The binder covers an exposed strand of a putative snRNP Sm-like protein, along with neighbouring side chains that mix hydrophobic and charged surface. It is a 92-residue minibinder whose second strand pairs with that target strand while its first helix lies alongside. All structures and binding effects here, however plausible, are computed predictions and have not been measured.

Target sequence: MQKPLTVLNQTINRPVIVELKAGREYRGILDGYDPHMNLVLKNAEELVNNEVVRKLDLTIVRGDNVIYISP

Starting binder: GIYVQEISARIPPHHSSAEAMRRVLERIAPILLRYAYKLSSIPGVVIELRREGDRLVARLSFDDSGMTEEDRRFIEEKARELKAEIEEVLRQ

In silico complex, binder last:
């Protein structure tokens, strides 16, 4: 089983889907992360009820709020 | 629901091109990471940055369940500080 930081490193500069609590979802390019698993997304979209509600140049998501990340 | 605080700063002409803005965003990203860390005591923090015309807009959002008035004041304080840091990057 790969360590979490190894999985993030393999996903850098690729599209990701990030699901947060309360039904919040972001789709964007993983631009970076830190040892605390904070994520930097570029060119992201925020989705609510499967509809894009915002387009974003940068998005910072704290890792402890993330339920799921999918390449 | 969510609690939202927005701040914005004017993009001066010397940073208005797409290329200059990309360099500005590279400098702002680590700043946003620092503020996400500073705000980590409040559940669900997300910091979003978008360009709207000649302004950069930062949107800070939080899970509002259990949120106190003290939390809101803390967020407002950090939002003002973040705005000042973004403005400093934009001045350079």
């Amino acid at each position: 089983m790969q360590k979490p930081l190894t999985v993030l490193n393999q996903t850098i500069n690729r599209p990701v889907i990030v699901e947060l609590k309360a039904g919040r979802e972001y789709r964007g390019i993983l631009d970076g992360y830190d040892p605390h698993m904070n994520l930097v997304l570029k060119n992201a979209e925020e989705l609510v009820n499967n509809e894009v509600v915002r387009k974003l140049d940068l998005t910072i998501v704290r890792g402890d709020n993330v339920i799921y990340i999918s390449p | 629901g969510i609690y939202v605080q927005e701040i914005s700063a004017r993009i001066p002409p010397h940073h208005s091109s797409a290329e200059a803005m990309r360099r500005v965003l590279e400098r702002i990203a680590p700043i946003l990471l620092r503020y996400a860390y500073k705000l980590s005591s409040i559940p669900g923090v997300v910091i979003e940055l978008r360009r709207e015309g000649d302004r950069l807009v930062a949107r800070l959002s939080f899970d509002d369940s259990g949120m106190t008035e003290e939390d809101r004041r803390f967020i407002e304080e950090k939002a003002r500080e973040l705005k000042a840091e973004i403005e400093e990057v934009l001045r350079q």

Each trial makes substitutions in the parent, meaning the best design so far.

## Trial 1

Is L39N+E48Q deleterious to predicted binding? Yes, strongly. The binder's Leu39, in the first helix, makes no lasting target contact. Its second-strand Glu48 forms salt bridges with target Arg24 and Arg54 and a hydrogen bond to Tyr26. Glutamine gives up that charge, but the variant cannot be placed reliably, so the cause stays open.

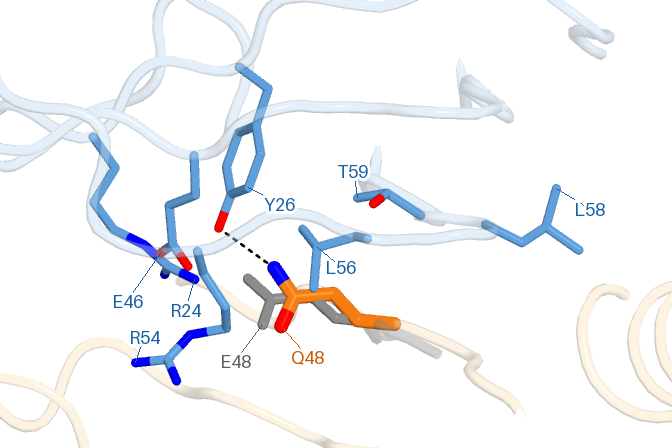
E48Q is shown near target Arg24, Tyr26 and Arg54, with the old side chain gray, the new one orange and target residues blue. Dashes in these pictures mark polar contacts in a single prediction; the text counts only contacts that most of the models share.

## Trial 2

Is the I2Y+A36D+S40D+V45R variant predicted to bind worse than the parent? Yes, far worse, with no dependable binding position. The binder's Ile2 only grazes target Arg24, but its helix residue Ala36 and loop residues Ser40 and Val45 all rest against target Arg62. Crowding new charges there, including another arginine, may disrupt the fit.

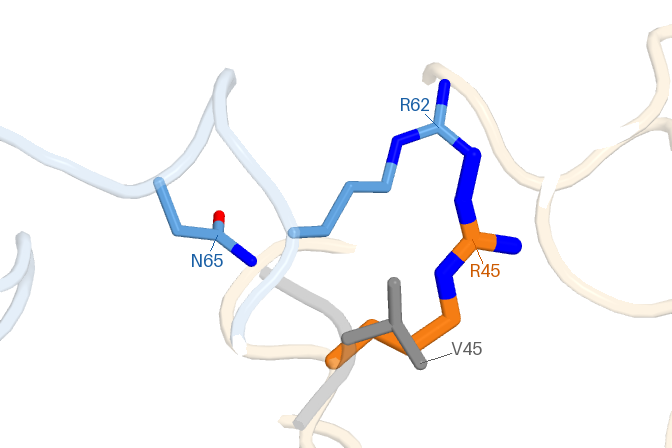
V45R is shown with target Arg62 and Asn65.

## Trial 3

Is predicted binding better after L32G+K38R, or not? Better, yes, and this becomes the parent. In the binder's first helix, Leu32 lies against target Leu58 and Ile60, whereas glycine scarcely reaches Ile60. Binder Leu25 also loses target Leu58, and position 38 has no stable contact before or after. The contacts do not explain the gain.

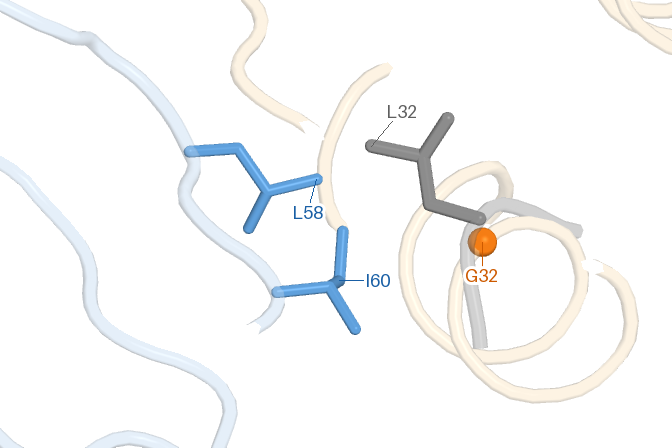
L32G is shown with target Leu58 and Ile60.

## Trial 4

Is V45E+E48Q deleterious to modelled binding? Yes, severely, and no reliable complex emerges. The binder's Val45 leans on target Arg62, and its backbone hydrogen-bonds to Asn65. Glutamate might seem a natural partner for arginine, but this spot may prefer a nonpolar side chain. Losing the salt bridges of binder Glu48 could also contribute.

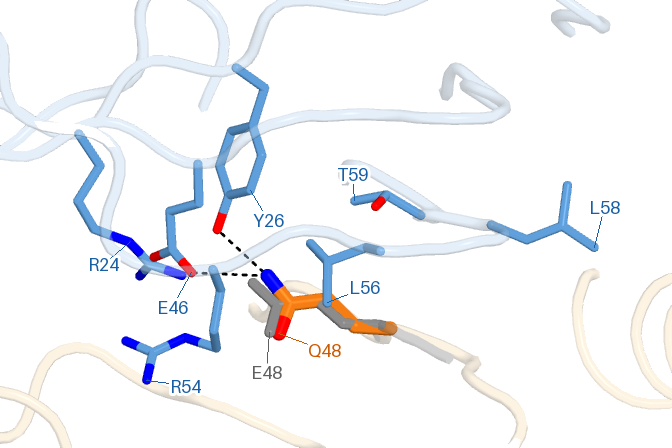
E48Q is shown with target Arg24, Tyr26, Glu46 and Arg54.

## Trial 5

Is the G32L+V45A+E48Q+R50Q variant expected to bind worse than the parent? Yes, it is worse. Binder Leu32 regains target Leu58 and Ile60, and Ala45 adds backbone pairing with target Arg62. On the second strand, Gln48 trades salt bridges for a hydrogen bond to target Glu46, while Gln50 leaves target Leu56 for the backbone of Lys55. Binder Ser61 also loses its bond to target Arg24. The losses may outweigh the additions.

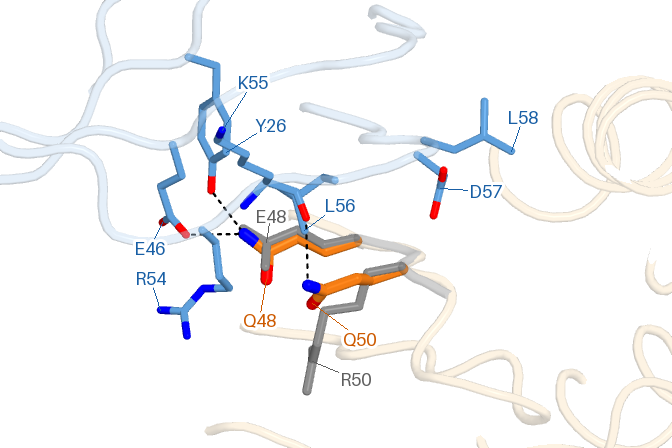
E48Q and R50Q are shown with target Tyr26, Glu46, Lys55 and Leu56.

## Trial 6

Is computed binding better after G32Q+L49Y, or not? It is much worse, and the binder's placement becomes uncertain. Its second-strand Leu49 pairs through the backbone with target Asp57 and Leu58 and nestles against Leu58. Tyrosine may be too bulky there, while binder Gln32 would bring a polar group near hydrophobic target Ile60.

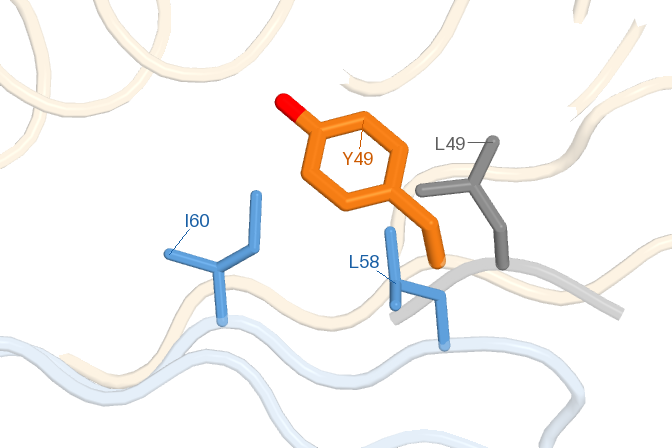
L49Y is shown with target Leu58 and Ile60.

## Trial 7

Is S8T+S17G+R22E+A36N predicted to be deleterious to binding? Yes, highly. Binder positions 8, 17 and 22 have no persistent target contact in either design. Ala36 sits against target Arg62, and asparagine loses that contact. A polar residue may suit this helix position poorly, though the other substitutions could act through the binder's fold.

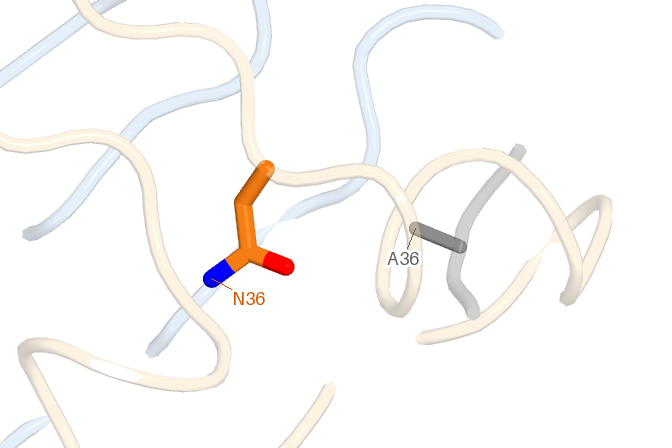
A36N is shown with the old binder laid onto the new pose and no target residue close enough to draw.

## Trial 8

Is the I2L+I28V+L33N+V46A variant worse than the parent in predicted binding? Yes, much worse, with no trustworthy placement. Binder Ile2 contacts target Arg24, and Ile28 skims target Leu58. The larger chemical changes fall on helix residue Leu33, which covers target Asn38, Val40 and Ile60, and strand residue Val46, which meets target Tyr26. Making one polar and the other smaller probably removes useful hydrophobic packing.

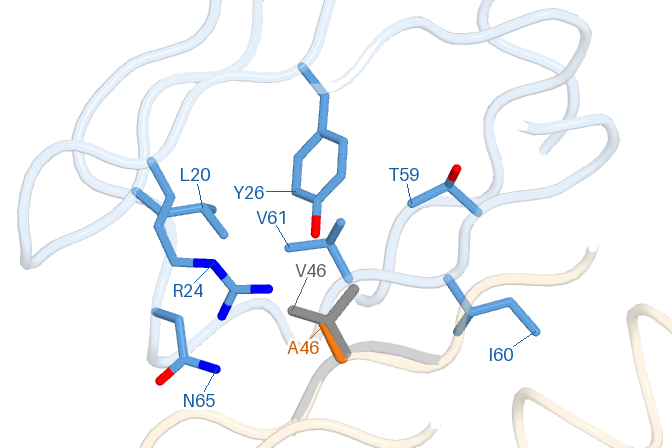
V46A is shown with target Leu20, Arg24, Tyr26 and Val61.

## Trial 9

Is modelled binding better after L49V+S61N, or not? Not better, but about unchanged, so the parent stays. Binder Val49 keeps leucine's backbone pairing and its contact with target Leu58. On the third strand, Asn61 loses serine's hydrogen bond to target Arg24. Binder Ile28 gains target Leu58 as Leu33 loses target Ile60, shifts that may offset each other.

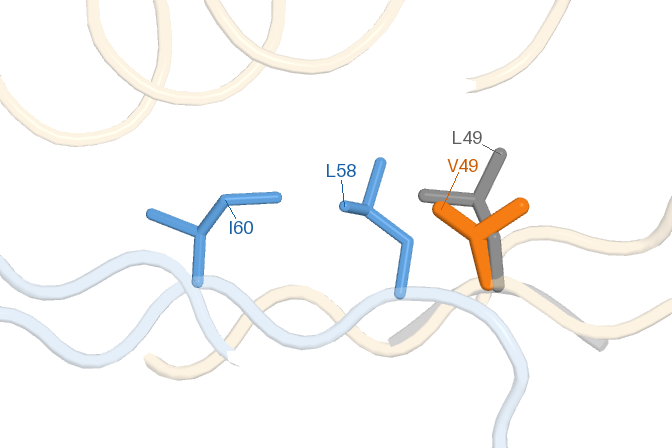
L49V is shown with target Leu58 and Ile60.

## Trial 10

Is G32L+E48Q deleterious to computed binding? Yes, by a wide margin. Binder Leu32 again meets target Leu58 and Ile60, but Gln48 lacks the salt bridges, and Val45 loses its backbone bond to target Asn65. Trial 5 contains the same pair and suffers less, suggesting that V45A, R50Q or both soften the loss.

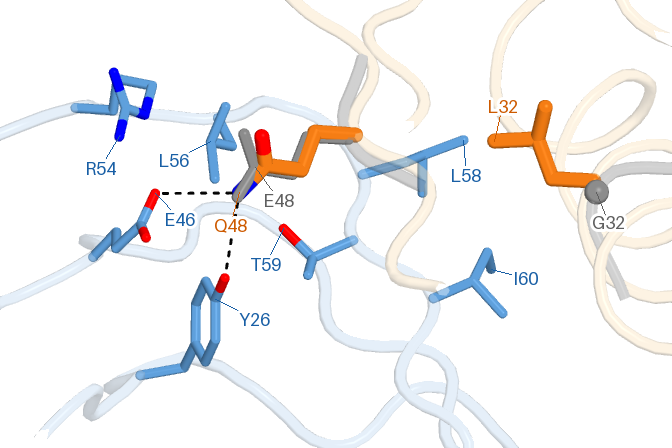
E48Q and G32L are shown with target Tyr26, Glu46, Leu58 and Ile60.

## Trial 11

Is the A36I+V45M+E48Q+S61L variant predicted to bind worse than the parent? No, it is better, and it becomes the new parent. The larger binder Ile36 reaches target Ile60 as well as Arg62 and adds a backbone hydrogen bond to Arg62. Binder Met45 exchanges packing against that arginine for backbone pairing with it.

Binder Gln48 loses the salt bridges but hydrogen-bonds to target Tyr26 and Glu46, removing a like-charge encounter with the latter. Binder Leu61 gives up the bond to target Arg24. Since E48Q also appears in poorer variants, the closer fit around target Arg62 is a plausible explanation, though no substitution is isolated.

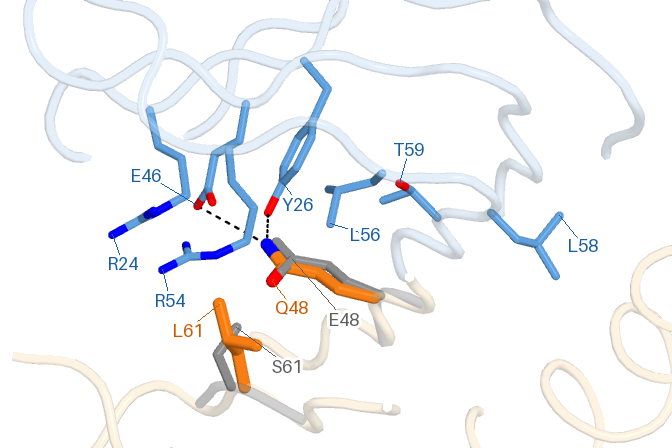
E48Q and S61L are shown with target Arg24, Tyr26, Glu46 and Arg54.

## Trial 12

Is predicted binding better after I2F+L25M+I42A+R59Y, or not? It is far worse. Binder positions 2 and 42 keep their contacts, and Met25 adds target Leu58. However, third-strand Tyr59 loses arginine's contact with target Arg54, Leu33 leaves target Ile60, and loop residues Gly44 and Met45 lose their bonds to target Asn65. The smaller Ala42 may support that binder loop less well.

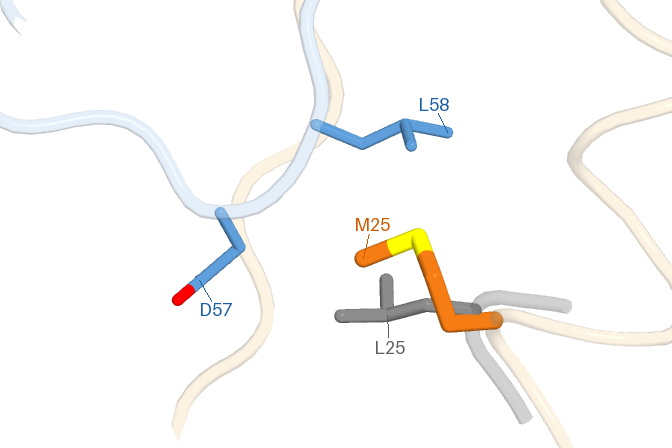
L25M is shown with target Asp57 and Leu58.

## Trial 13

Is S40Y+G44Y expected to be deleterious to binding? No, it is roughly neutral, and the parent is kept. In the binder's loop, Tyr40 lies against target Arg62 and makes a backbone hydrogen bond to it. Tyr44 reaches target Leu20, Asn65 and Arg24 but forfeits glycine's backbone bonds to Asp64 and Asn65. The new contacts may merely replace the old.

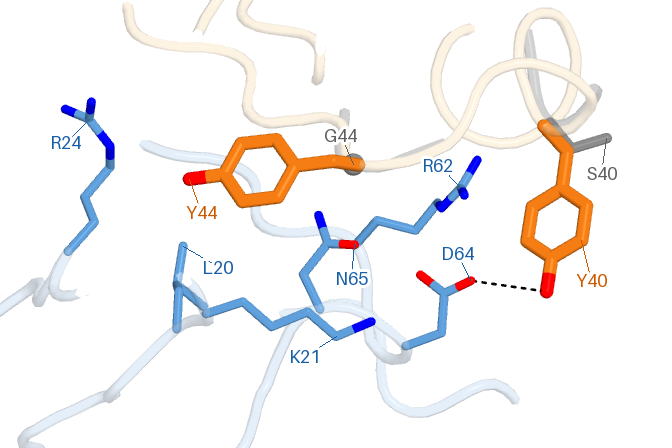
G44Y and S40Y are shown with target Leu20, Arg24, Arg62 and Asn65.

## Trial 14

Is the I42D+I47W+L49V+R50I variant worse than the parent in modelled binding? Yes, far worse, leaving no credible pose. Binder Ile47 pairs with and rests on target Ile60, where tryptophan may not fit, and Asp42 puts a charge in the loop that holds target Arg62. Removing binder Arg50 from beside the like-charged target Arg54 brings no rescue. L49V, tolerated in trial 9, is a less likely cause.

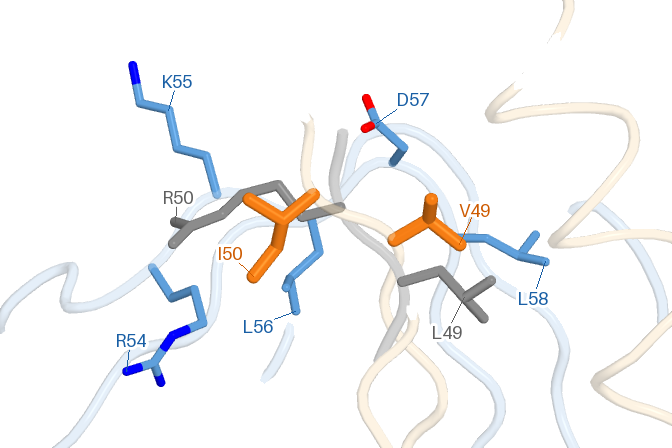
L49V and R50I are shown near target Arg54, Leu56 and Leu58, with the variant laid onto the parent's pose.

## Trial 15

Is computed binding better after I36V+Y37E+S40A+L49V, or not? It is about the same, and nothing is carried forward. Binder Val36 and Val49 preserve their predecessors' contacts, and Ala40 still only brushes target Arg62. From the helix, Glu37 newly meets target His36 and hydrogen-bonds to Asn38, but repulsion from target Asp34 may cancel any benefit.

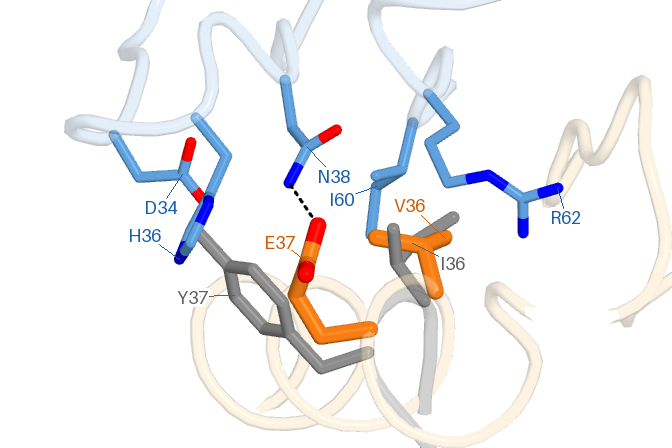
I36V and Y37E are shown with target Asp34, His36, Asn38, Ile60 and Arg62.

## Trial 16

Is L25N+I47V deleterious to predicted binding? No, it is essentially neutral, so the parent remains. Binder Val47 retains both backbone pairing and packing with target Ile60, consistent with valine's suitability for strands. In the helix, Asn25 makes only glancing contact with target Asp57 and Leu58, suggesting that leucine's packing against Asp57 matters little.

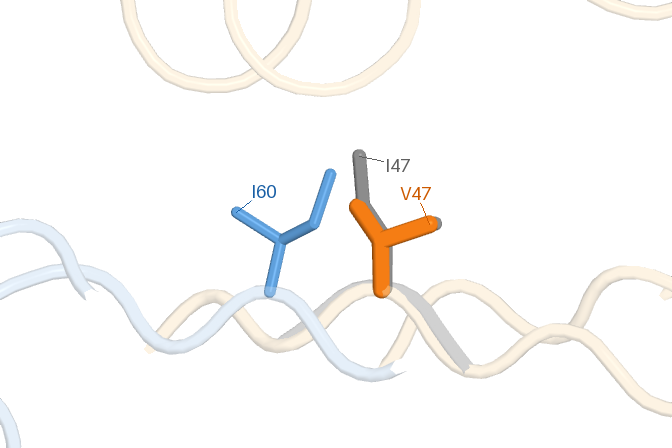
I47V is shown with target Ile60.

## Trial 17

Is the L25P+L49K variant expected to bind worse than the parent? Yes, much worse. Binder Pro25 loses target Asp57, and nearby Ala29 loses target Leu58, perhaps because proline distorts the helix. Binder Lys49 keeps the strand pairing and packing but sets a charge beside hydrophobic target Leu58. Either substitution could be responsible.

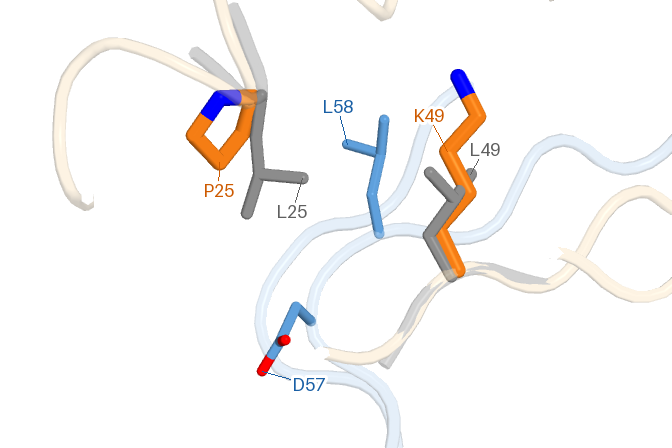
L49K and L25P are shown with target Asp57 and Leu58.

## Trial 18

Is modelled binding better after I36V+Y37R+M45V+L61E, or not? Not better, just about level, and the parent stands. Binder Val36 and Val45 maintain the backbone bonds to target Arg62, while Arg37 hardly reaches the target. Binder Glu61 gains a salt bridge to target Arg24 but approaches target Glu46, so attraction and repulsion may balance.

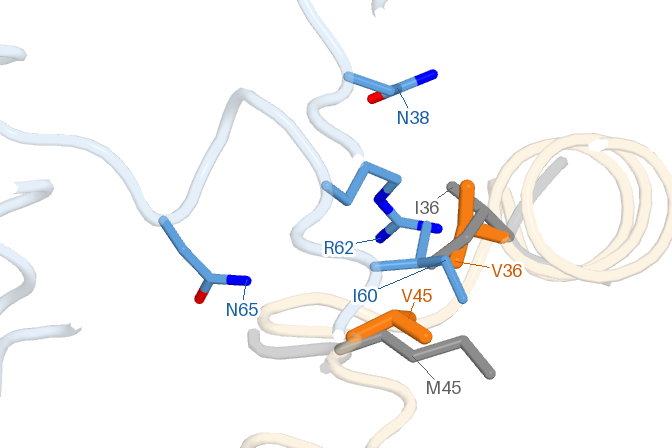
M45V and I36V are shown with target Asn38, Ile60, Arg62 and Asn65.

## The resulting design

The best design overall comes from trial 11 and carries L32G+A36I+K38R+V45M+E48Q+S61L. It is predicted to bind far better than the starting binder, with a confidently modelled interface.

Final binder: GIYVQEISARIPPHHSSAEAMRRVLERIAPIGLRYIYRLSSIPGMVIQLRREGDRLVARLLFDDSGMTEEDRRFIEEKARELKAEIEEVLRQ

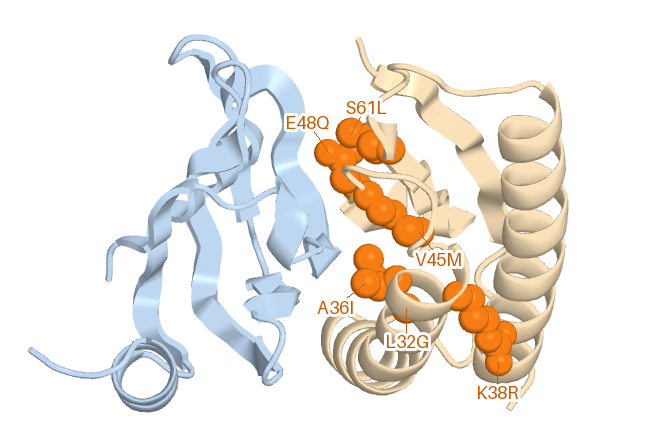
The whole final complex shows the target in pale blue and the binder in pale orange, with side chains that differ from the start as orange spheres.

What does this target want from a binder? The predictions favor backbone pairing along target Asp57 to Arg62, carried by binder positions 45, 47 and 49. Moderate nonpolar side chains suit them: methionine or valine at 45, isoleucine or valine at 47, and leucine or valine at 49. They also favor a hydrophobic helix face, with binder Leu33 over target Val40 and isoleucine or valine at 36 against target Ile60 and Arg62. Binder position 48 hydrogen-bonds to target Tyr26 as either glutamate or glutamine, and the merit of glutamine appears to depend on the accompanying substitutions.

The predictions disfavor variants with a charge at binder position 45, large aromatics at 47 or 49, lysine at 49, polar residues at 33 or 36, or proline at 25, although each warning is inferred from combined substitutions. Extra contact alone does not ensure better predicted binding: the best design has glycine at 32, and tyrosines at 40 and 44 together bring no gain.